Researcher: The target is a RidA family protein, with this sequence: MDRLNIASGGKWEDIVGYSRAVRAGNMIFVAGTTAYSDNGIVGINDPYTQAVYIFKKIESAINEAGGQLKDVVSTRMFVTDISNWEEVGKAHGEFFKDIKPVATMVEVSSLIDPGLLVEIEAIAVV

The starting design is a 64-residue minibinder: DRFDPLIEKYEAKGYSVTFRDEANTFVALDHKNGRDFALFVFNKKTQKLTVIVKTADGVETYIV

The predicted pose of the binder on its target:
Amino acid sequence: MDRLNIASGGKWEDIVGYSRAVRAGNMIFVAGTTAYSDNGIVGINDPYTQAVYIFKKIESAINEAGGQLKDVVSTRMFVTDISNWEEVGKAHGEFFKDIKPVATMVEVSSLIDPGLLVEIEAIAVV
Amino acid sequence: DRFDPLIEKYEAKGYSVTFRDEANTFVALDHKNGRDFALFVFNKKTQKLTVIVKTADGVETYIV
């Protein structure tokens, strides 16, 4: 089986043992992605901005793995407050309105940092 | 249009608009180098326009 691990260069990837994305044959799995950046959280108190930035990062990881955004078949969105569903859903629609992957959104009690409002994972099939 | 001055500024730097929402609240631009991108996000609740720029040097975020 052809397998390619996509790294983002983070220290924790080597310590915890995870990849930004994994391509296995024609499938690409993108790890749960948040609005963390090297200069802090993008979109403080702004779930729409967090989701937009997250989807752009997911697209970049898929491109690095040899896919395109149009290849996404599944998204799963974890929010800390389900009342934010319209703002997160708006961002999702802006990226995926013509792609229409299966999608799940659920509330979780917390993400790794209290400033993170959204975490999203994706699966693409090339 | 609220994004036009920013779009002009970033087009002069080698960016091109790749996506713009119908509600005029979000613009995505990719740089011709294939690596860098910029996002302009307008939050209707706060009336804040946020600019996010990803380059080889990292991510800059600021409010206009």
């Amino acid at each position: 089986m052809d397998r390619l691990n996509i790294a983002s260069g983070g220290k924790w990837e080597d310590i915890v043992g995870y990849s930004r994305a994994v391509r296995a044959g024609n499938m690409i799995f993108v790890a749960g992605t948040t609005a963390y950046s090297d200069n802090g959280i993008v979109g403080i108190n702004d779930p729409y901005t967090q989701a937009v930035y997250i989807f752009k990062k997911i697209e970049s990881a898929i491109n690095e793995a040899g896919g395109q955004l149009k290849d996404v078949v599944s998204t799963r969105m974890f929010v800390t407050d389900i009342s934010n569903w319209e703002e997160v859903g708006k961002a999702h629609g802006e990226f995926f309105k013509d792609i229409k992957p299966v999608a799940t959104m659920v509330e979780v009690s917390s993400l790794i940092d209290p400033g993170l409002l959204v975490e999203i994972e994706a699966i693409a099939v090339v | 249009d609220r994004f036009d001055p920013l779009i002009e500024k970033y087009e002069a730097k080698g960016y091109s608009v790749t996506f713009r929402d119908e509600a005029n609240t979000f613009v995505a631009l990719d740089h011709k180098n294939g690596r860098d991108f910029a996002l302009f996000v307008f939050n209707k609740k706060t009336q804040k326009l946020t600019v996010i720029v990803k380059t080889a040097d990292g991510v800059e975020t600021y409010i206009v």

Where do they meet?

Modeller: The binder lays a β-sheet across the target's helices and neighbouring loops. Binder Phe26, Phe37, Leu39, Val41 and Ile52 cover a patch that includes target Tyr48, Val52, Tyr53 and Phe95. Around it lie the target's charged Asp46, Lys56, Glu87, Lys90 and Glu94, while binder strand 5 meets the target loop from Ser37 to Asn39. Every structure and outcome here comes from computation rather than measurement.

Researcher: The first trial pairs p.Phe19His in binder strand 1 with p.Phe26Gln in strand 2. How does it fare?

Modeller: It ranks about level with the start, which remains the working design. Phe19 rests against target Glu94, whereas His19 has no lasting contact. Position 26 trades packing on target Val52 and Phe95 for a hydrogen bond to Glu94, which may offset the lost nonpolar contact.

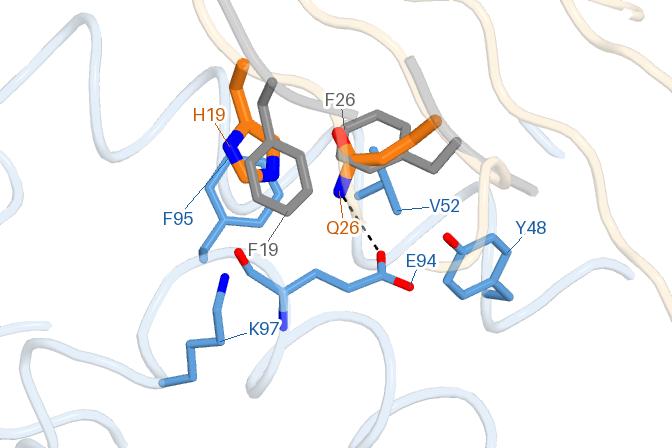
Mutations p.Phe19His and p.Phe26Gln, with old side chains gray, new ones orange, and target residues including Val52, Glu94 and Phe95 blue. In every panel, a dashed line is a polar contact in that particular model; the text counts only contacts that most of the models share.

Researcher: What about p.Val59Arg in strand 5?

Modeller: Predicted affinity falls. Val59 packs against target Ser37 and makes a backbone hydrogen bond to Asn39. The arginine variant cannot be placed reliably, so I can only infer that a compact, strand-favoring residue suits this edge better than a long, charged one.

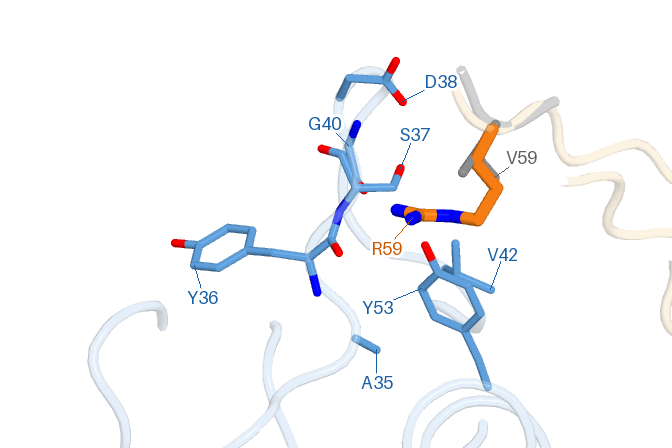
Mutation p.Val59Arg, overlaid on the earlier design's pose, near target Ser37, Asp38 and Val42.

Researcher: And p.Thr61Ser, further along that strand?

Modeller: It ranks far better and becomes the working design. Thr61 only grazes target Val42, while Ser61 settles against it. Removing a methyl group may allow a closer approach, though that small change hardly explains so large a gain.

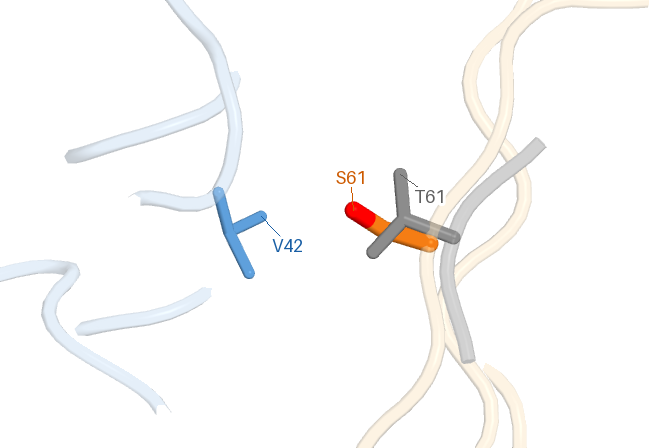
Mutation p.Thr61Ser beside target Val42.

Researcher: With Ser61 in place, what does p.Lys54Asp do in strand 4?

Modeller: Predicted affinity rises sharply, and the mutation is kept. Lys54 has no steady partner, but Asp54 hydrogen-bonds to target Tyr53 and packs against it. Binder Phe37 also gains contact with Tyr53, and Leu39 with target Val52. A short carboxylate can accept a bond from a tyrosine hydroxyl, which may help seat the surrounding sheet.

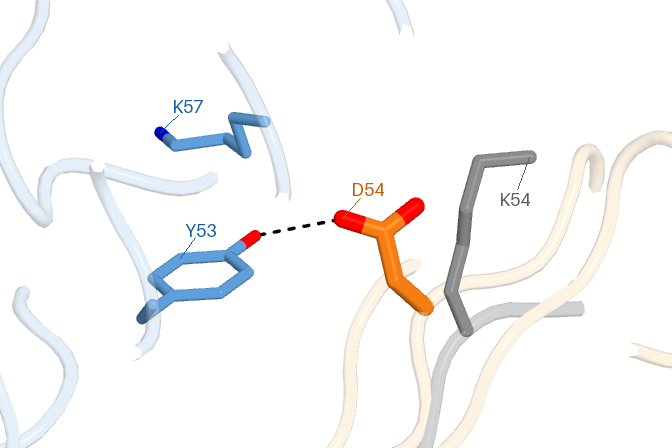
Mutation p.Lys54Asp with target Tyr53 and Lys57.

Researcher: How do p.Asp57Lys and p.Gly58Lys fare together, where a loop enters strand 5?

Modeller: They are computed to be strongly unfavorable. Both original residues merely brush target Asp38, and the variant has no dependable pose. Adjacent lysines might disturb the turn, but the contacts leave the cause open.

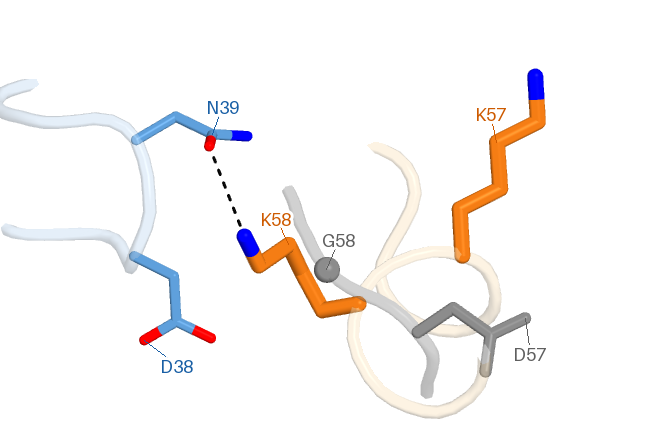
Mutations p.Asp57Lys and p.Gly58Lys near target Asp38 and Asn39.

Researcher: And p.Gly58Lys alone?

Modeller: The ranking is essentially unchanged, so Gly58 stays. Its faint contact with target Asp38 gives way to a lysine with no regular partner. The previous loss therefore seems to require Lys57, alone or in combination.

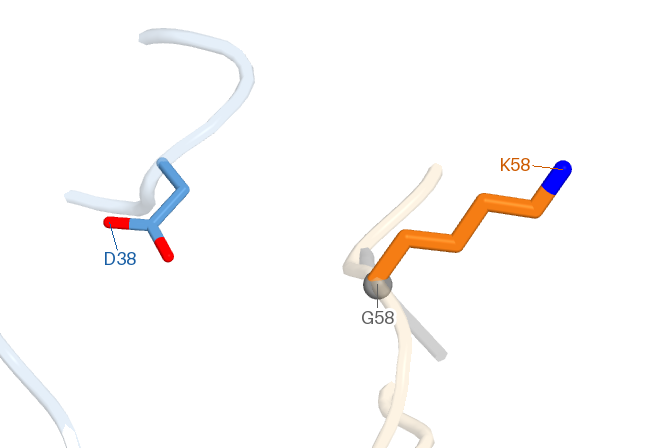
Mutation p.Gly58Lys with target Asp38.

Researcher: What comes of p.Phe26Tyr in strand 2 with p.Val59His in strand 5?

Modeller: That pair is far inferior by the score. Tyr26 keeps the contacts Phe26 now has with target Val52, Glu94 and Phe95. His59 still meets target Ser37 but lacks valine's backbone hydrogen bonds to Asp38 and Asn39. Binder Thr25, Lys45 and Asp54 also lose packing on target Lys90, Glu87 and Tyr53, respectively, suggesting a wider shift. This trial alone cannot divide the blame.

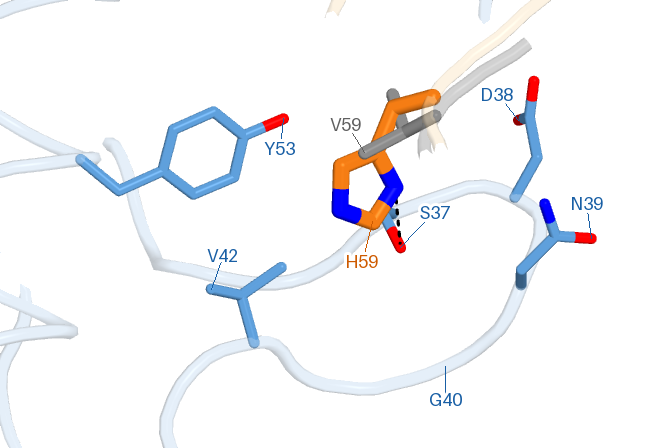
Mutation p.Val59His beside target Ser37, Asp38 and Asn39.

Researcher: What does p.Phe26Tyr do by itself?

Modeller: It ranks worse than the working design. Either ring lies against target Val52, Glu94 and Phe95, so the contacts don't explain the drop. Polar glutamine is tolerated in the first trial's pair, so the added hydroxyl may pose a problem of fit. The loss is smaller than with His59 present, suggesting that histidine adds its own cost.

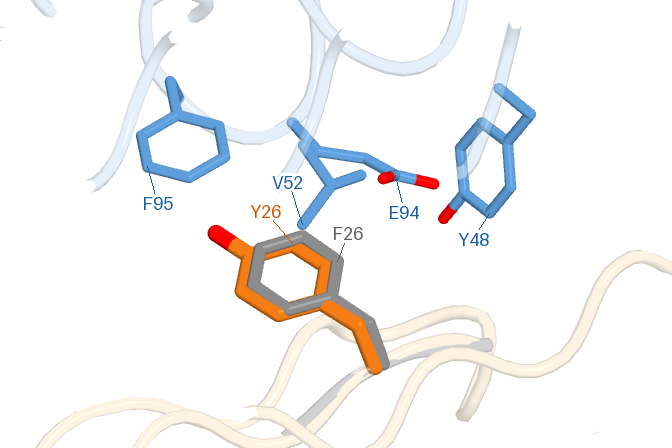
Mutation p.Phe26Tyr among target Tyr48, Val52, Glu94 and Phe95.

Researcher: How about p.Val41Pro with p.Asn43Tyr, both in strand 3?

Modeller: Predicted affinity falls steeply. Val41 sits against target Tyr48, Thr49 and Val52, while Asn43 hydrogen-bonds to target Asp46 and Glu87. The variant's placement is uncertain. Proline removes a backbone NH and fits strands poorly, and tyrosine is much bulkier than asparagine, so either could be responsible.

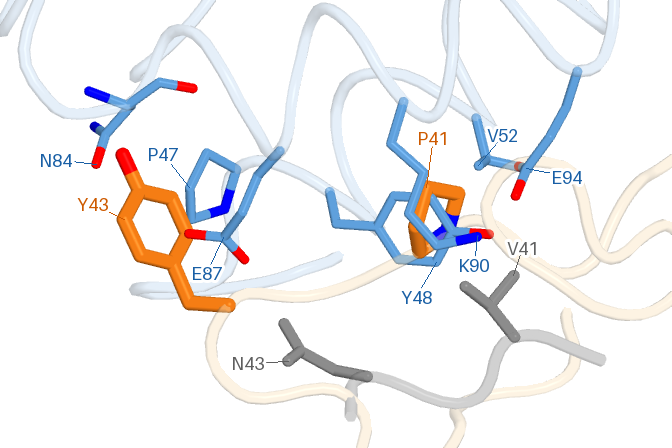
Mutations p.Val41Pro and p.Asn43Tyr, overlaid on the earlier design's pose, near target Tyr48, Val52 and Glu87.

Researcher: And p.Gln47Gly in strand 4?

Modeller: It is computed to be neutral and is not carried forward. Neither residue holds a contact with the target, so the glutamine side chain appears dispensable.

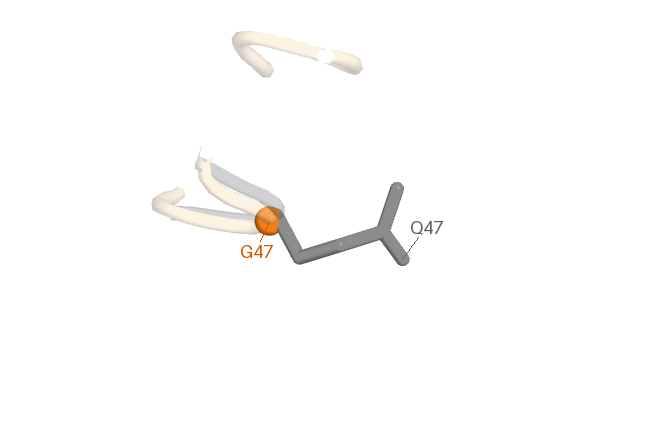
Mutation p.Gln47Gly, with no target residue close enough to draw.

Researcher: Back in strand 3, what happens with p.Asn43His?

Modeller: The design ranks far worse. His43 keeps a hydrogen bond to target Asp46 and adds one to Thr49, but loses asparagine's bond to Glu87 and its packing on Asp46. Binder Thr25 also loses its bonds to target Tyr48 and Glu94 and its packing on Lys90. The larger ring may satisfy local partners at the expense of the overall fit.

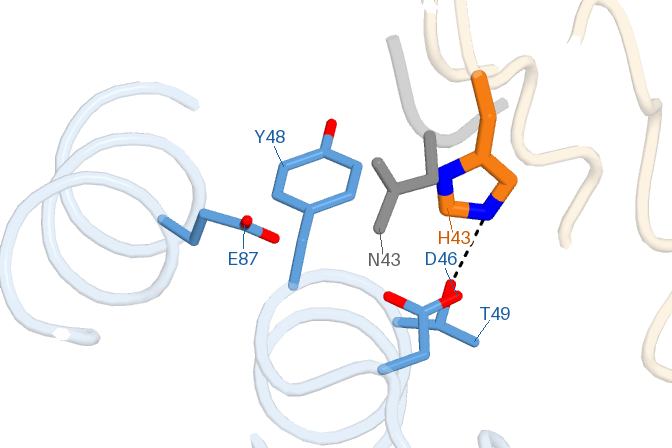
Mutation p.Asn43His with target Asp46, Tyr48, Thr49 and Glu87.

Researcher: What about p.Asp57Asn, in the loop before strand 5?

Modeller: Predicted affinity holds about steady, and Asp57 stays. Both side chains only skim target Asp38, so the negative charge here seems to matter little.

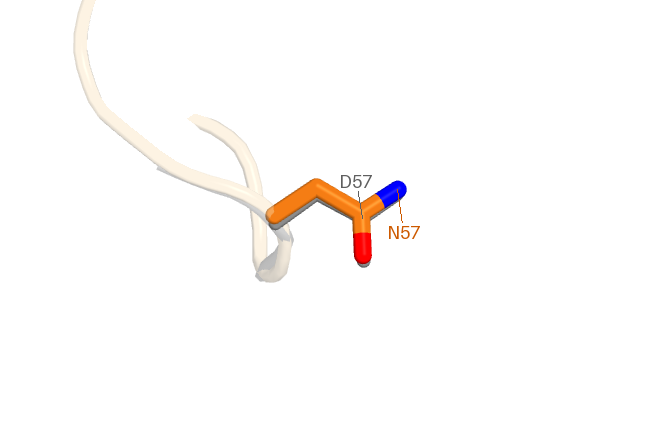
Mutation p.Asp57Asn, with no target residue within drawing range.

Researcher: How does p.Phe37Trp in strand 3 do alongside p.Gln47Asp in strand 4?

Modeller: The combination is inferior by the score. Trp37 covers target Tyr53 and Lys56 as phenylalanine does, and position 47 remains out of steady contact. However, binder Asp54 loses both its hydrogen bond and its packing with Tyr53. Crowding by the larger ring is plausible, though neither mutation is tested alone.

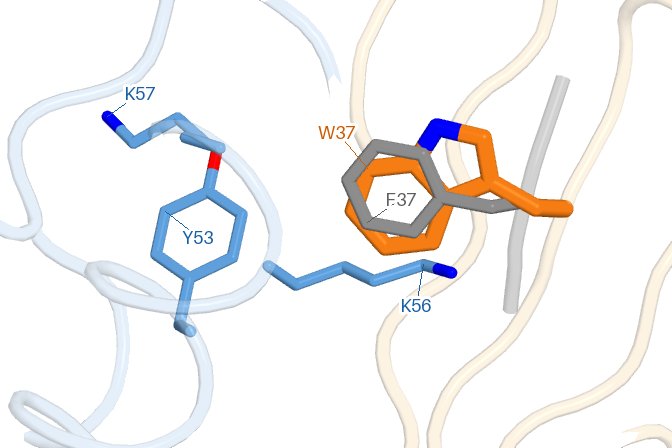
Mutation p.Phe37Trp beside target Tyr53, Lys56 and Lys57.

Researcher: And p.Phe42Tyr in strand 3?

Modeller: It roughly ties with the working design, which keeps Phe42. Either ring makes only glancing contact with target Tyr48, and the hydroxyl finds no partner there.

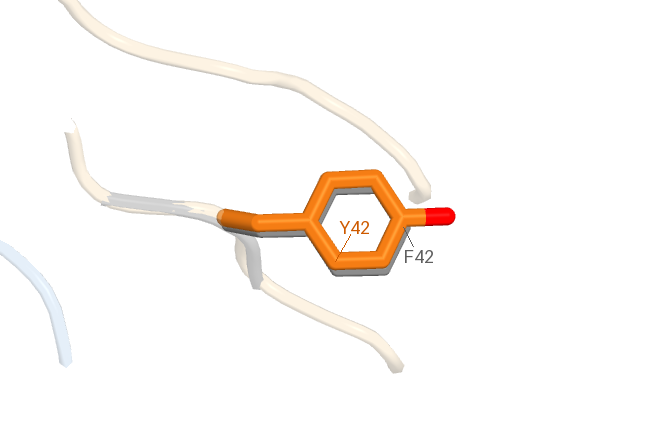
Mutation p.Phe42Tyr, with no target residue near enough to show.

Researcher: What does p.Asn43Asp do, one residue along?

Modeller: It is computed to be highly unfavorable. Asparagine's amide donates hydrogen bonds to target Asp46 and Glu87. Aspartate is similar in size but cannot donate them, and it puts a negative charge beside Asp46. Binder Thr25, Val41 and Lys45 also lose packing on target Lys90, Val52 and Glu87, respectively. Taken with histidine, this suggests that position 43 needs a compact, neutral donor.

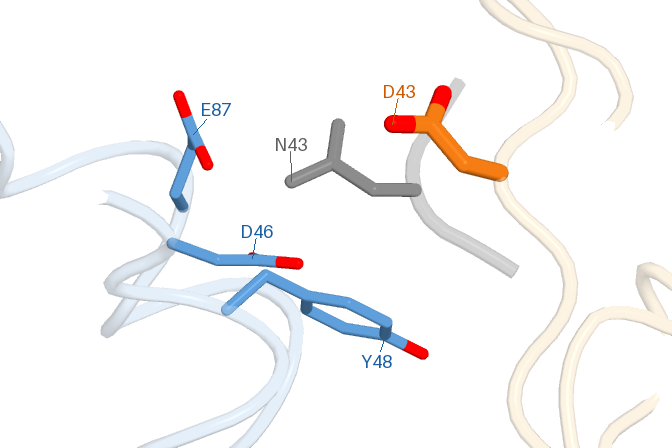
Mutation p.Asn43Asp near target Asp46, Tyr48 and Glu87.

Researcher: What if p.Phe19His in strand 1 accompanies the loop mutation p.Asp57Ala?

Modeller: The ranking barely moves, and neither is adopted. Phe19 by now only grazes target Glu94, whereas His19 packs against and hydrogen-bonds to target Glu59. Ala57 is as marginal to target Asp38 as aspartate is. Binder Thr25 loses packing on target Lys90, which may cancel any benefit of the new bond.

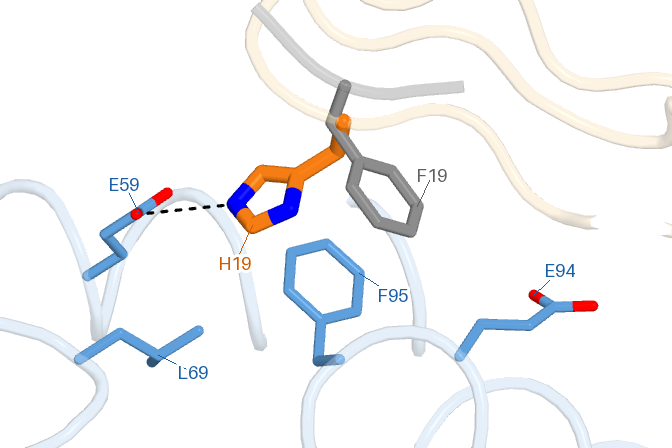
Mutation p.Phe19His with target Glu59, Leu69, Glu94 and Phe95.

Researcher: How do the loop mutations p.Asp21Thr and p.Lys44Glu fare together?

Modeller: The pair is superior by the score, and both enter the working design. Asp21 forms a salt bridge with target Lys90 but sits against the like-charged Glu94. Thr21 keeps the packing without the charge, while Glu44, replacing an unpartnered lysine, takes over the bridge to Lys90. Binder Asn43 gains packing on target Tyr48, and Thr25 loses its hydrogen bond to Lys90. Relieving repulsion while preserving a bridge may explain the gain, but neither mutation can be credited separately.

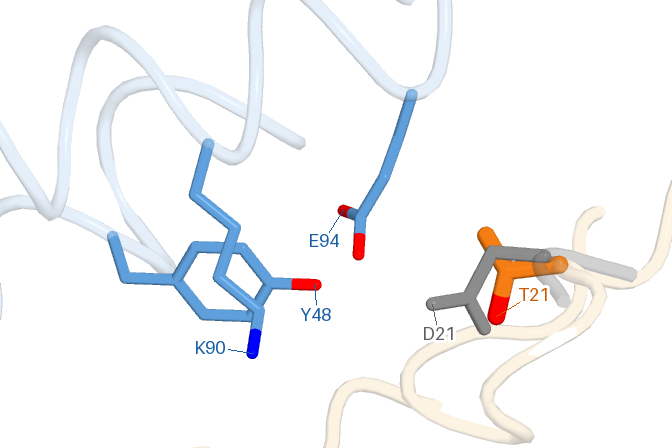
Mutation p.Asp21Thr near target Tyr48, Lys90 and Glu94.

Researcher: On that background, what does p.Asp54Thr do in strand 4?

Modeller: Predicted affinity falls a long way, so Asp54 stays. Threonine keeps neither the hydrogen bond nor the packing with target Tyr53. Binder Phe37 loses Tyr53, Leu39 loses target Val52, and Asp30 loses its salt bridge to target Lys56. Since lysine also fails to engage Tyr53, the carboxylate seems to support this whole region.

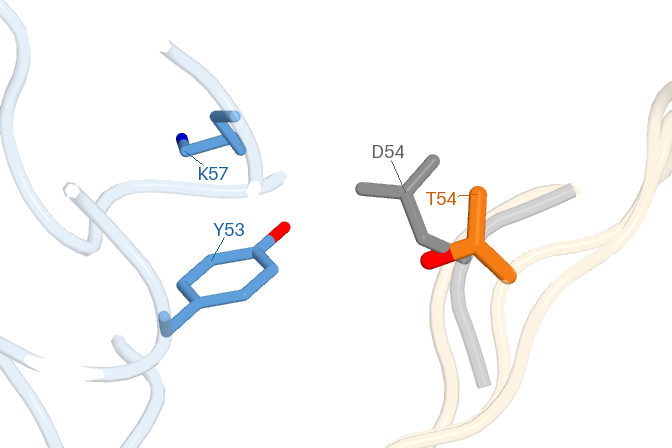
Mutation p.Asp54Thr with target Tyr53 and Lys57.

Researcher: Which design ranks best overall?

Modeller: The one carrying p.Thr61Ser, p.Lys54Asp, p.Asp21Thr and p.Lys44Glu. It ranks far better than the start, and its interface is predicted with confidence.

Its sequence is: DRFDPLIEKYEAKGYSVTFRTEANTFVALDHKNGRDFALFVFNEKTQKLTVIVDTADGVESYIV

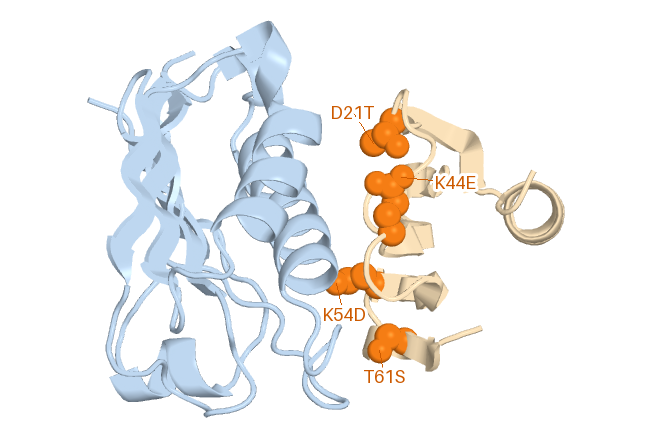
The whole final complex, with the target pale blue, the binder pale orange, and side chains that differ from the start as orange spheres.

Researcher: What does this target want from a binder?

Modeller: The predictions favor a nonpolar sheet face, with binder Phe26, Phe37, Leu39, Val41 and Ile52 covering the patch around target Val52 and Tyr53. Beside it, they favor short, well-matched polar side chains: aspartate at 54 for target Tyr53, and asparagine at 43 for target Asp46 and Glu87. Strand 5 does best with compact residues, Val59 along the target loop and Ser61 against target Val42.

At the rim, the favored design pairs binder Glu22, Asp30, Glu44 and Lys45 with target Lys97, Lys56, Lys90 and Glu87, respectively. It offers target Glu94 the binder's neutral Thr21 and Thr25. Binder positions 19, 42, 47, 57 and 58 tolerate some changes without predicted gain.

The predictions argue against tyrosine at binder position 26, histidine or aspartate at 43, lysine or threonine at 54, and bulky residues at 59. Tryptophan at 37, proline at 41, tyrosine at 43 and lysine at 57 are suspect too, though each appears only in an unfavorable pair.